Mutating a minibinder against the molybdopterin synthase sulfur carrier subunit

The target is the molybdopterin synthase sulfur carrier subunit from Actinomycetota.

Target sequence: MQVTVSFLGPLRDRVGEKSLLVELPAAATYRDLLDSIGPTMQARLPDWAWDSGRRSFSARMMVSRNLAADLRDETTCLAEGDEILVVLPLAGG

Starting minibinder: EKPELIKEVVIKRIDDDNIEVTFYLKDGKERIGTQFAKGMTDEDLEELKKHYLGMHLYTLKSDKGNIFYLDKETYEKFKDKDPDILMKALQ

The predicted pose of the binder on its target:
């Protein structure tokens, strides 16, 4: 199945692409996605964005599956055509 | 709420973990935001300035009064959603 990882805001410049198209096994989880992209993220993203020790995005990145609430549960099952958005938020005020 | 062109960006470290980002807009107004920046070097901050300079600043305001400054693509993704999902990443 295919999922898209999209980088918004300043992260896009560091990744060098607006999105990554990732092929995953059927019934893959968010953990499987993170492991699949990990070498690319570690190579392209700085340590403040990608936590190489946990093999995941930094806790301060907003990660959202299909614009739902923040995706943190690594056991979340993914589906064909899912879009995973990664954002470093900028709060106003 | 009309997006405006960013003419100048000033970044100021406010503590070990956070920066204040001031956007000076084409219409003469300014917008001030806060962003988590722990581990960002001065070079990282310069790249961040370059990212914002010359783009349009979009604003989303939640029903709870939280304000988010976004680029066009991020704004288009979230404009019809509850923008408070962005606050959970700041917790």
């Amino acid at each position: 199945m295919q999922v898209t990882v999209s980088f918004l805001g300043p992260l896009r410049d560091r990744v060098g692409e607006k999105s990554l198209l990732v092929e995953l096994p059927a019934a893959a989880t968010y953990r499987d996605l993170l492991d699949s992209i990990g070498p690319t993220m570690q190579a392209r993203l700085p340590d403040w964005a990608w936590d190489s020790g946990r093999r995941s995005f930094s806790a301060r990145m907003m990660v959202s599956r299909n614009l739902a609430a923040d995706l943190r549960d690594e056991t979340t099952c993914l589906a064909e055509g899912d879009e995973i958005l990664v954002v470093l938020p900028l709060a106003g005020g | 709420e009309k997006p405006e062109l960013i003419k100048e960006v000033v970044i100021k470290r406010i503590d070990d973990d956070n920066i204040e980002v001031t956007f000076y807009l084409k219409d003469g107004k300014e917008r001030i935001g806060t962003q988590f920046a722990k581990g960002m070097t001065d070079e990282d901050l310069e790249e961040l300035k370059k990212h914002y300079l010359g783009m349009h600043l979009y604003t989303l305001k939640s029903d709870k009064g939280n304000i988010f400054y976004l680029d066009k693509e991020t704004y288009e993704k979230f404009k019809d959603k509850d923008p408070d999902i962005l606050m959970k990443a700041l917790q």

Every structure and binding outcome here comes from computation, and none has been measured.

The first variant, Ile85Leu, is predicted to be affinity-neutral. Ile85, in the binder's third helix, only grazes target Met62, Ser64, Leu67, Ala68 and Ala69. Leucine settles against the two alanines, while binder Leu86 loses touch with target Met62. This looks like an even trade of hydrophobic contacts, and the starting design remains the baseline.

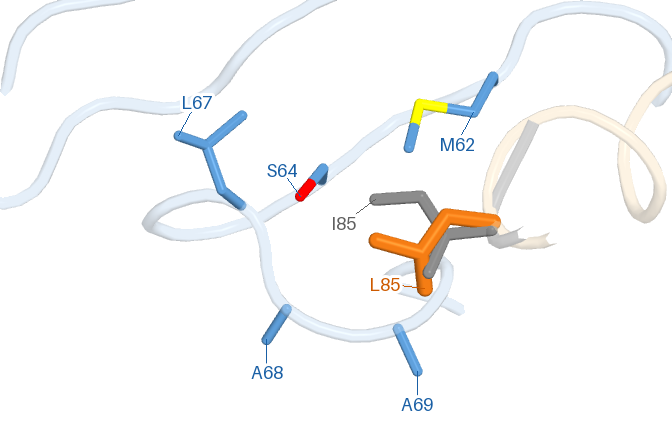
Ile85Leu near target Met62, Ser64 and Leu67 to Ala69, with the old side chain gray, the new one orange and target residues blue. In every panel, a dashed line is a polar contact in that particular model; the text counts only contacts that most of the models share.

If Ile32Arg is tested, it is expected to come out level with the baseline. This residue in the binder's third strand hydrogen bonds to target Gly93, backbone to backbone. Arginine keeps the bond, which probably explains why so different a side chain is tolerated. The baseline stays.

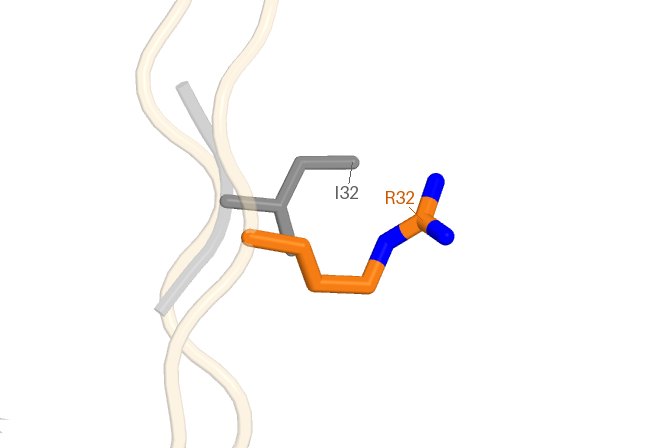
Ile32Arg, with no target residue close enough to draw.

Should Phe36Glu and Lys77Tyr be made, modelled recognition of the target deteriorates. In the binder's third strand, Glu36 keeps the phenylalanine's contact with target Arg60 and adds a salt bridge. In the second helix, Tyr77 exchanges a salt bridge to target Glu83 for a hydrogen bond, keeps Leu85 and reaches Leu8 and Leu67. However, binder Gln35, Asp44 and Tyr52 lose interactions with target Pro89, Arg14 and Leu90, respectively. Those losses may outweigh the gains, though neither mutation can be singled out. The pair is dropped.

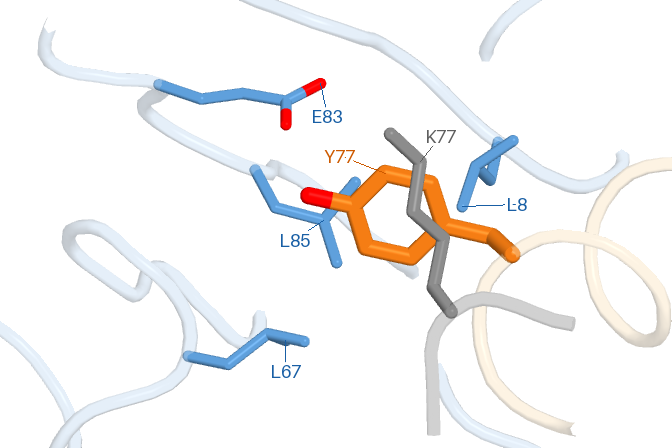
Lys77Tyr among target Leu8, Leu67, Glu83 and Leu85.

Predicted binding with Lys88Phe and Leu90Asn holds. Both sit in the binder's third helix. Phe88 leaves target Asp70 for Arg60 and Met61, while Asn90 gives up the leucine's contacts with target Pro89 and Ala91 and hydrogen bonds to Arg60. The helix also loses some contact with target Met62. The changes seem to cancel, and neither is kept.

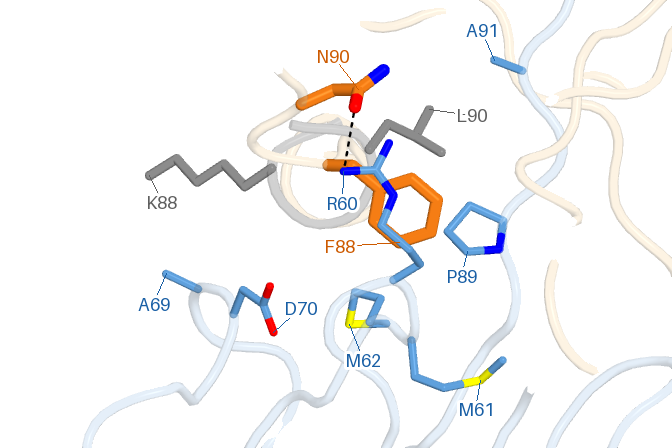
Lys88Phe and Leu90Asn with target Arg60 to Met62, Ala69, Asp70, Pro89 and Ala91.

Following Phe23Tyr and Ile85Leu, the target is predicted to be bound less well than by the baseline. Phe23, in the binder's second strand, rests against target Leu90. Tyrosine loses that contact, as does neighbouring binder Val21, and Leu85 only skims the target. Since Ile85Leu alone is neutral, the likely cause is a hydroxyl intruding on a hydrophobic pocket. Both are discarded.

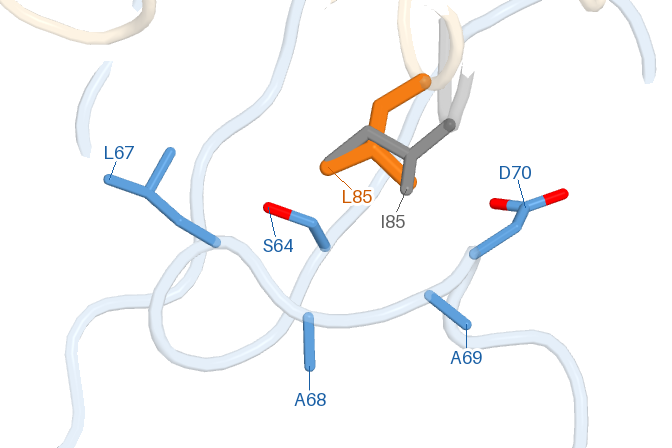
Ile85Leu near target Ser64 and Leu67 to Asp70.

The next variant, Val21Thr with Leu48Ile, makes little difference to computed binding. Thr21, in the binder's second strand, loosens the valine's contact with target Leu90. Ile48, in the first helix, meets target Pro10 as leucine did. Binder Tyr52 shifts from Leu90 to Pro10, and binder Asp71 loses its hydrogen bond to target Gly9. Similar side-chain sizes may make the pair tolerable, and the baseline stands.

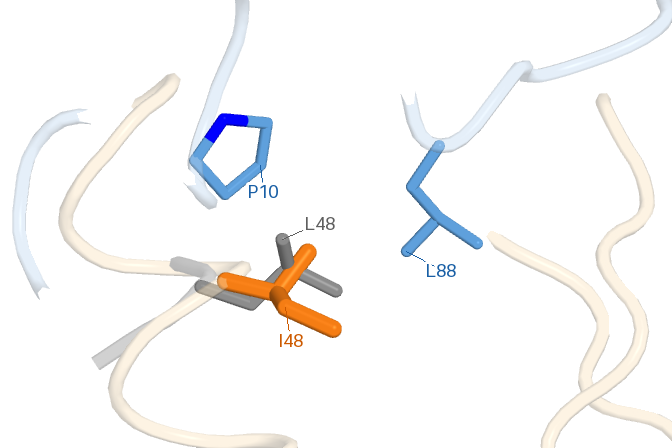
Leu48Ile beside target Pro10 and Leu88.

In complex with the target, the Thr34Lys variant is predicted to leave affinity about where it is. This position in the binder's third strand pairs with target Ala91 through the backbone, and lysine preserves the hydrogen bond. As at position 32, side-chain identity seems secondary. Thr34 stays.

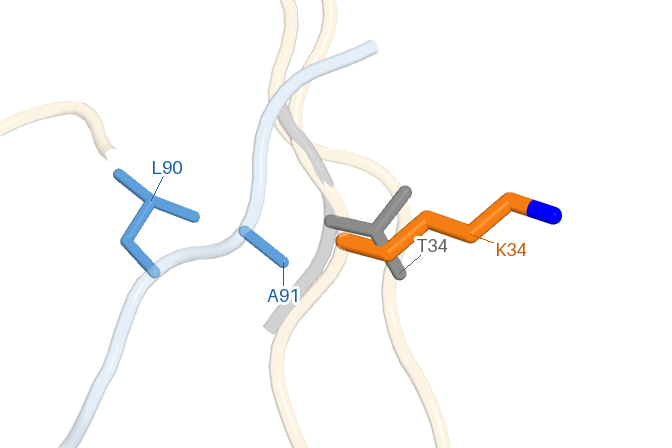
Thr34Lys beside target Leu90 and Ala91.

If Asp44Ala and Glu47Tyr are tested, they should fall behind the baseline in predicted binding. In the binder's first helix, Asp44 forms a salt bridge with target Arg14 and a hydrogen bond with Trp48, whereas alanine merely touches Trp48. Tyr47 reaches target Pro10, Arg14 and Trp48, where glutamate had no lasting contact. Binder His51 also loses its bond to target Asp13. The added aromatic surface may not repay the lost polar bonds, and the pair is set aside.

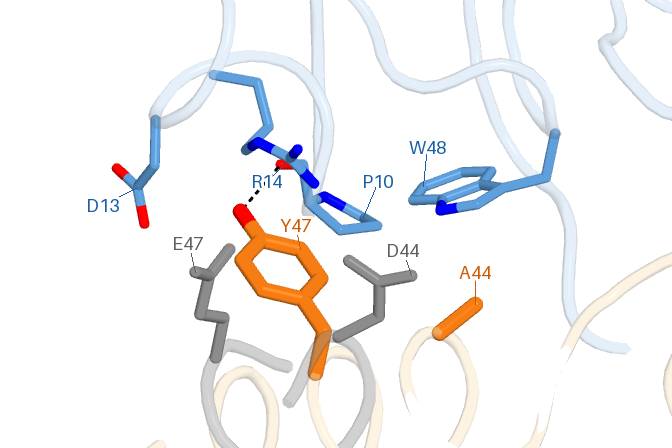
Asp44Ala and Glu47Tyr with target Pro10, Asp13, Arg14 and Trp48.

Should Leu86Phe be made, recognition of the target is expected to improve. From the binder's third helix, leucine reaches only target Met62, while phenylalanine also covers Val87 and Pro89. The larger ring plausibly fills this hydrophobic patch better, even though binder Lys77 loses its salt bridge to target Glu83. This variant becomes the baseline.

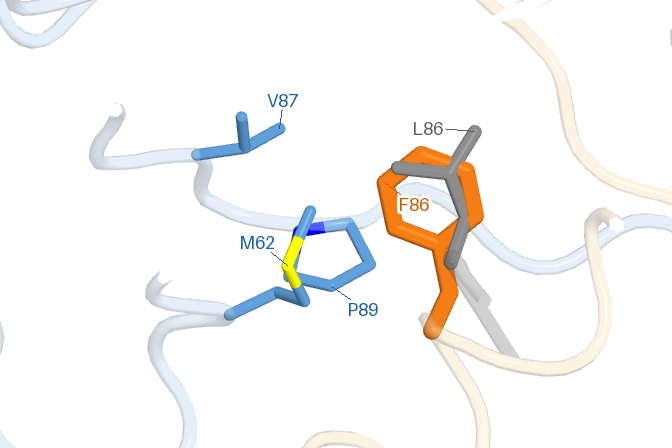
Leu86Phe against target Met62, Val87 and Pro89.

Modelled binding with Thr34Ser and Phe86Arg worsens sharply. Ser34 retains the backbone bond to target Ala91. Arg86 abandons target Met62, Val87 and Pro89 for Asp70, and binder Ala89 loses contact with target Arg60 and Met61. Vacating the hydrophobic patch is a plausible explanation, although the two mutations are not tested separately. Neither is kept.

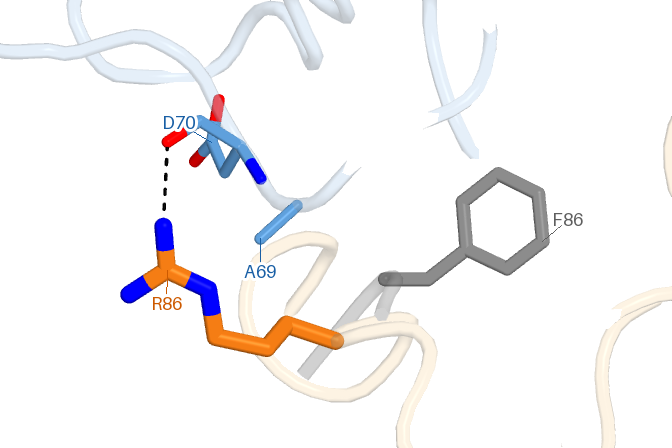
Phe86Arg near target Ala69 and Asp70, with the old binder laid onto the new pose.

Following Ile32Arg and Lys77Tyr, the target is predicted to be bound better than by the baseline. Arg32 again keeps the backbone bond to target Gly93. Lys77 in this baseline touches only target Leu8 and Leu85. Tyrosine adds Leu67 and Glu83, with its ring suited to the leucines and its hydroxyl to hydrogen bonding with the glutamate. The new contacts are at position 77, but tyrosine is not tested alone, so the gain belongs to the pair. Both join Phe86 in the baseline.

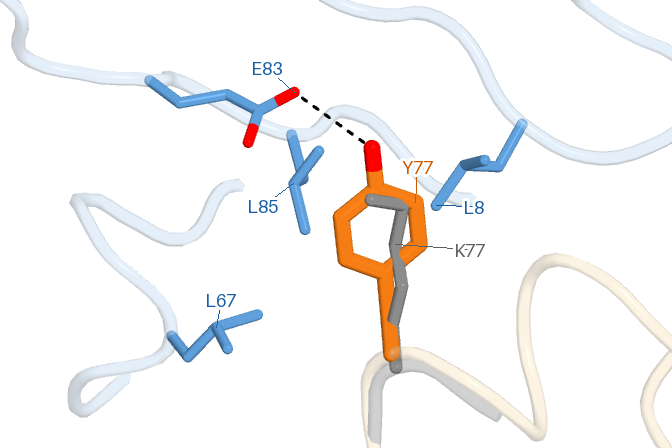
Lys77Tyr with target Leu8, Leu67, Glu83 and Leu85.

The combination of Tyr52Lys and Ile67Tyr greatly impairs computed binding. Lys52, in the binder's first helix, largely loses the tyrosine's contact with target Leu90. In the fifth strand, Tyr67 bonds to the backbone of target Gly93, where isoleucine paired with Gly92. Binder Arg32 and Thr34 lose their backbone bonds too, suggesting that the target's tail slips out of register. Either mutation could be responsible, and both are dropped.

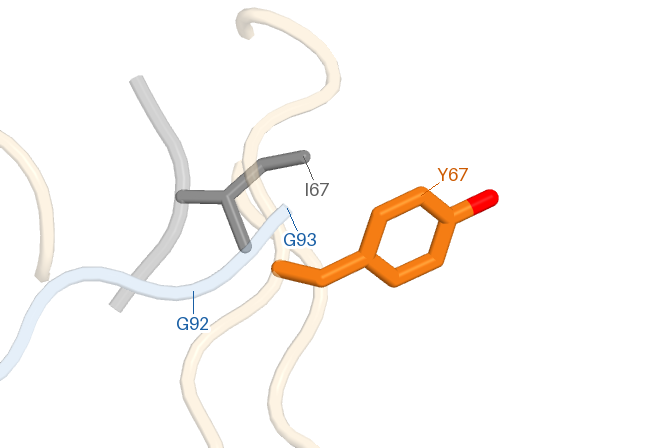
Ile67Tyr beside target Gly92 and Gly93.

For the bound complex, Phe78Tyr is predicted to be an affinity-reducing change. Phe78, in the binder's second helix, lies against target Met62, Ser64, Leu67 and Leu85. Tyrosine keeps the hydrophobic contacts and hydrogen bonds to Ser64, but the binder's third helix loses interactions with target Arg60 and Met61. Accommodating the hydroxyl may cost more than its bond returns, so Phe78 stays.

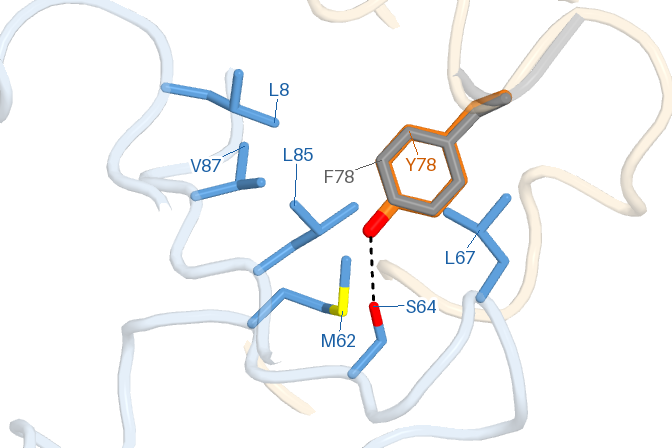
Phe78Tyr among target Leu8, Met62, Ser64, Leu67, Leu85 and Val87.

If Asp71Tyr is tested, it is expected to finish far behind the baseline. Asp71, in the loop before the binder's second helix, hydrogen bonds to the backbone of target Gly9. With tyrosine, the model cannot place the binder reliably, so its contacts are uncertain. The Val21Thr and Leu48Ile variant loses the same bond without penalty, which suggests that bulk or disruption of the loop matters more. Asp71 is retained.

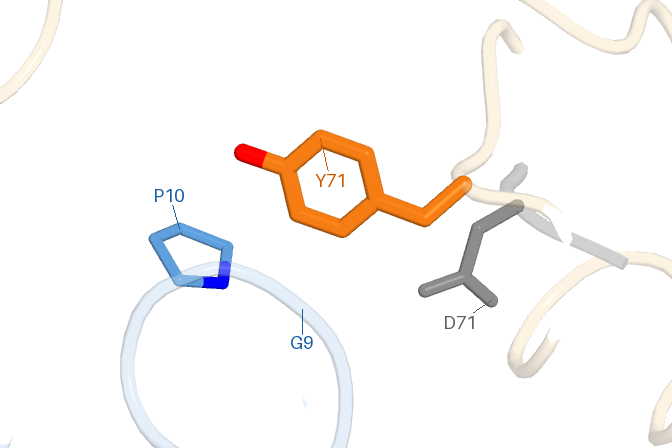
Asp71Tyr near target Gly9 and Pro10.

Should Phe36Glu and Ile85Leu be made, predicted recognition declines. Glu36 replaces the ring's contact with target Arg60 with a salt bridge, and Leu85 moves from target Met62 to Ala69. As in the earlier Glu36 variant, binder Gln35 loses its bond to target Pro89 and binder Tyr52 leaves target Leu90. That repetition, with Ile85Leu neutral on the starting design, suggests that the glutamate disturbs the hold on the target's tail. The baseline is unchanged.

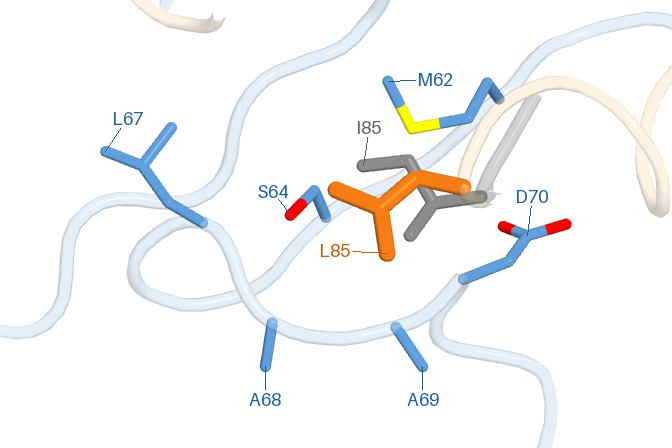
Ile85Leu near target Met62, Ser64 and Leu67 to Asp70.

Computed binding with Gly54Lys and Lys61Glu improves. Position 54 is in the binder's first helix and position 61 in its fourth strand. Neither makes lasting contact with the target before or after, so the contacts do not explain the gain. An effect on the binder's own fold or charge distribution is possible. Both are carried into the baseline.

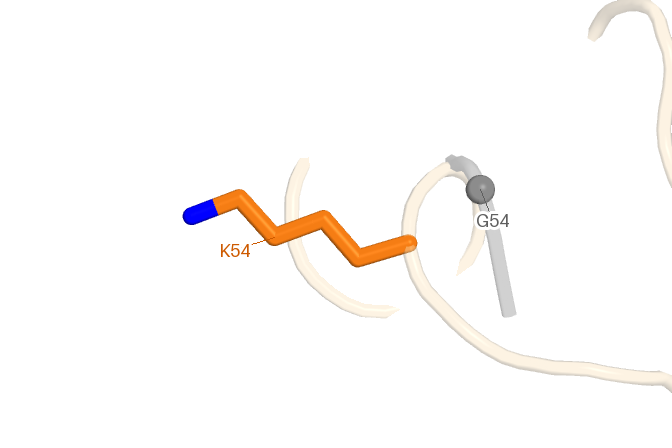
Gly54Lys, with no target residue near enough to draw.

Following Tyr77Gln and Gln91Tyr, the target is predicted to be bound far less well than by the baseline. Gln77 only brushes target Leu8, Leu67 and Leu85 and lacks the tyrosine's hydrogen bond to Glu83. At the binder's C-terminus, Tyr91 loses the backbone bond that glutamine made to target Arg60. Both sites give up interactions, so either may contribute, and neither mutation is kept.

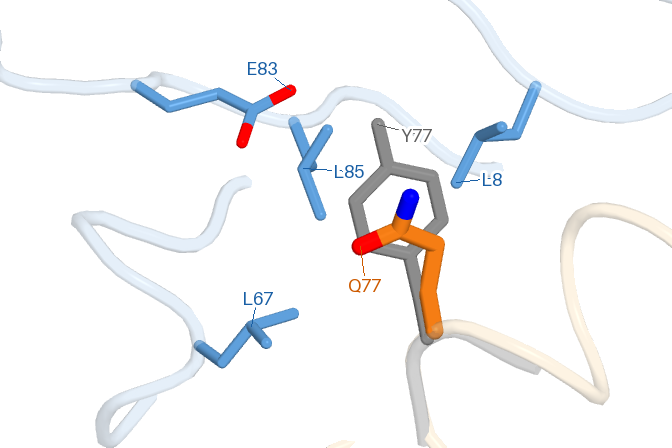
Tyr77Gln with target Leu8, Leu67, Glu83 and Leu85.

Pairing Gly33Ala with Phe68Leu weakens modelled binding. These residues, in the binder's third and fifth strands, originally just skirt target Leu90 to Gly92. Ala33 gains contact with Leu90, while Leu68 remains marginal. Farther away, binder Tyr77 loosens from target Glu83 and binder Phe86 from target Pro89. Small changes beside the tail may shift the whole fit, and the pair is dropped.

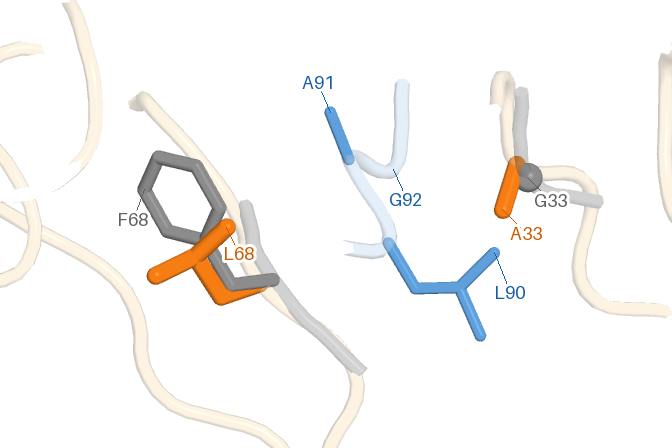
Gly33Ala and Phe68Leu beside target Leu90, Ala91 and Gly92.

In the complex, Leu90Ala is predicted to be affinity-neutral. Shortening this side chain in the binder's third helix keeps contact with target Pro89 and gives up Ala91, which binder Phe68 now touches. Together with the earlier asparagine variant, this suggests that the position needs little bulk. The baseline stays.

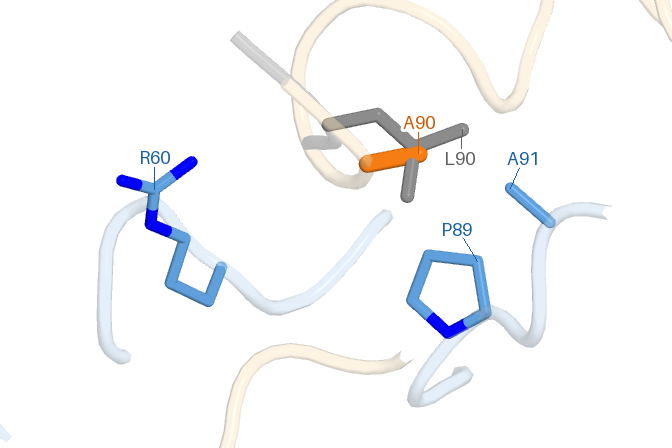
Leu90Ala near target Arg60, Pro89 and Ala91.

The best design overall carries Ile32Arg, Gly54Lys, Lys61Glu, Lys77Tyr and Leu86Phe. It is predicted to bind far better than the starting design, and its interface is modelled with confidence.

Final minibinder: EKPELIKEVVIKRIDDDNIEVTFYLKDGKERRGTQFAKGMTDEDLEELKKHYLKMHLYTLESDKGNIFYLDKETYEYFKDKDPDIFMKALQ

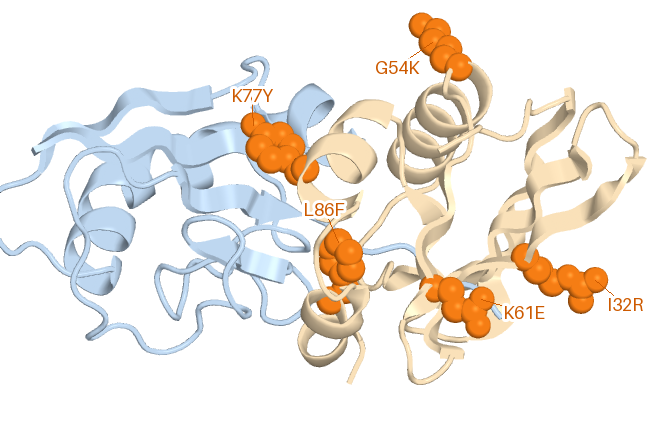
The final complex, with the target pale blue, the binder pale orange and side chains that differ from the start as orange spheres.

The predictions favor a binder that holds the target's tail, Leu90 to Gly93, in register through backbone bonds from binder positions 32, 34, 67 and 69. Side chains can vary at 32 and 34, while binder Phe23, Tyr52 and Tyr69 provide aromatic surroundings for target Leu90. They also favor large rings on the target's hydrophobic face: binder Phe86 over Met62, Val87 and Pro89, Phe78 against Met62, Leu67 and Leu85, and Tyr77 bridging the target's leucines and Glu83. Binder Asp44 against target Arg14 and Trp48, and Phe36 against target Arg60, appear worth preserving, as does the Lys54 and Glu61 pair away from the interface. Binder positions 85, 88 and 90 look more forgiving.

The predictions disfavor an added hydroxyl on binder Phe23 or Phe78 and a bulky ring at 71. On the evidence of paired mutations, they also argue against charge at 36, 52 or 86, glutamine at 77, and changes at 33, 67 or 68 beside the tail. A new hydrogen bond or salt bridge seems to offer little when it disturbs the packing around it.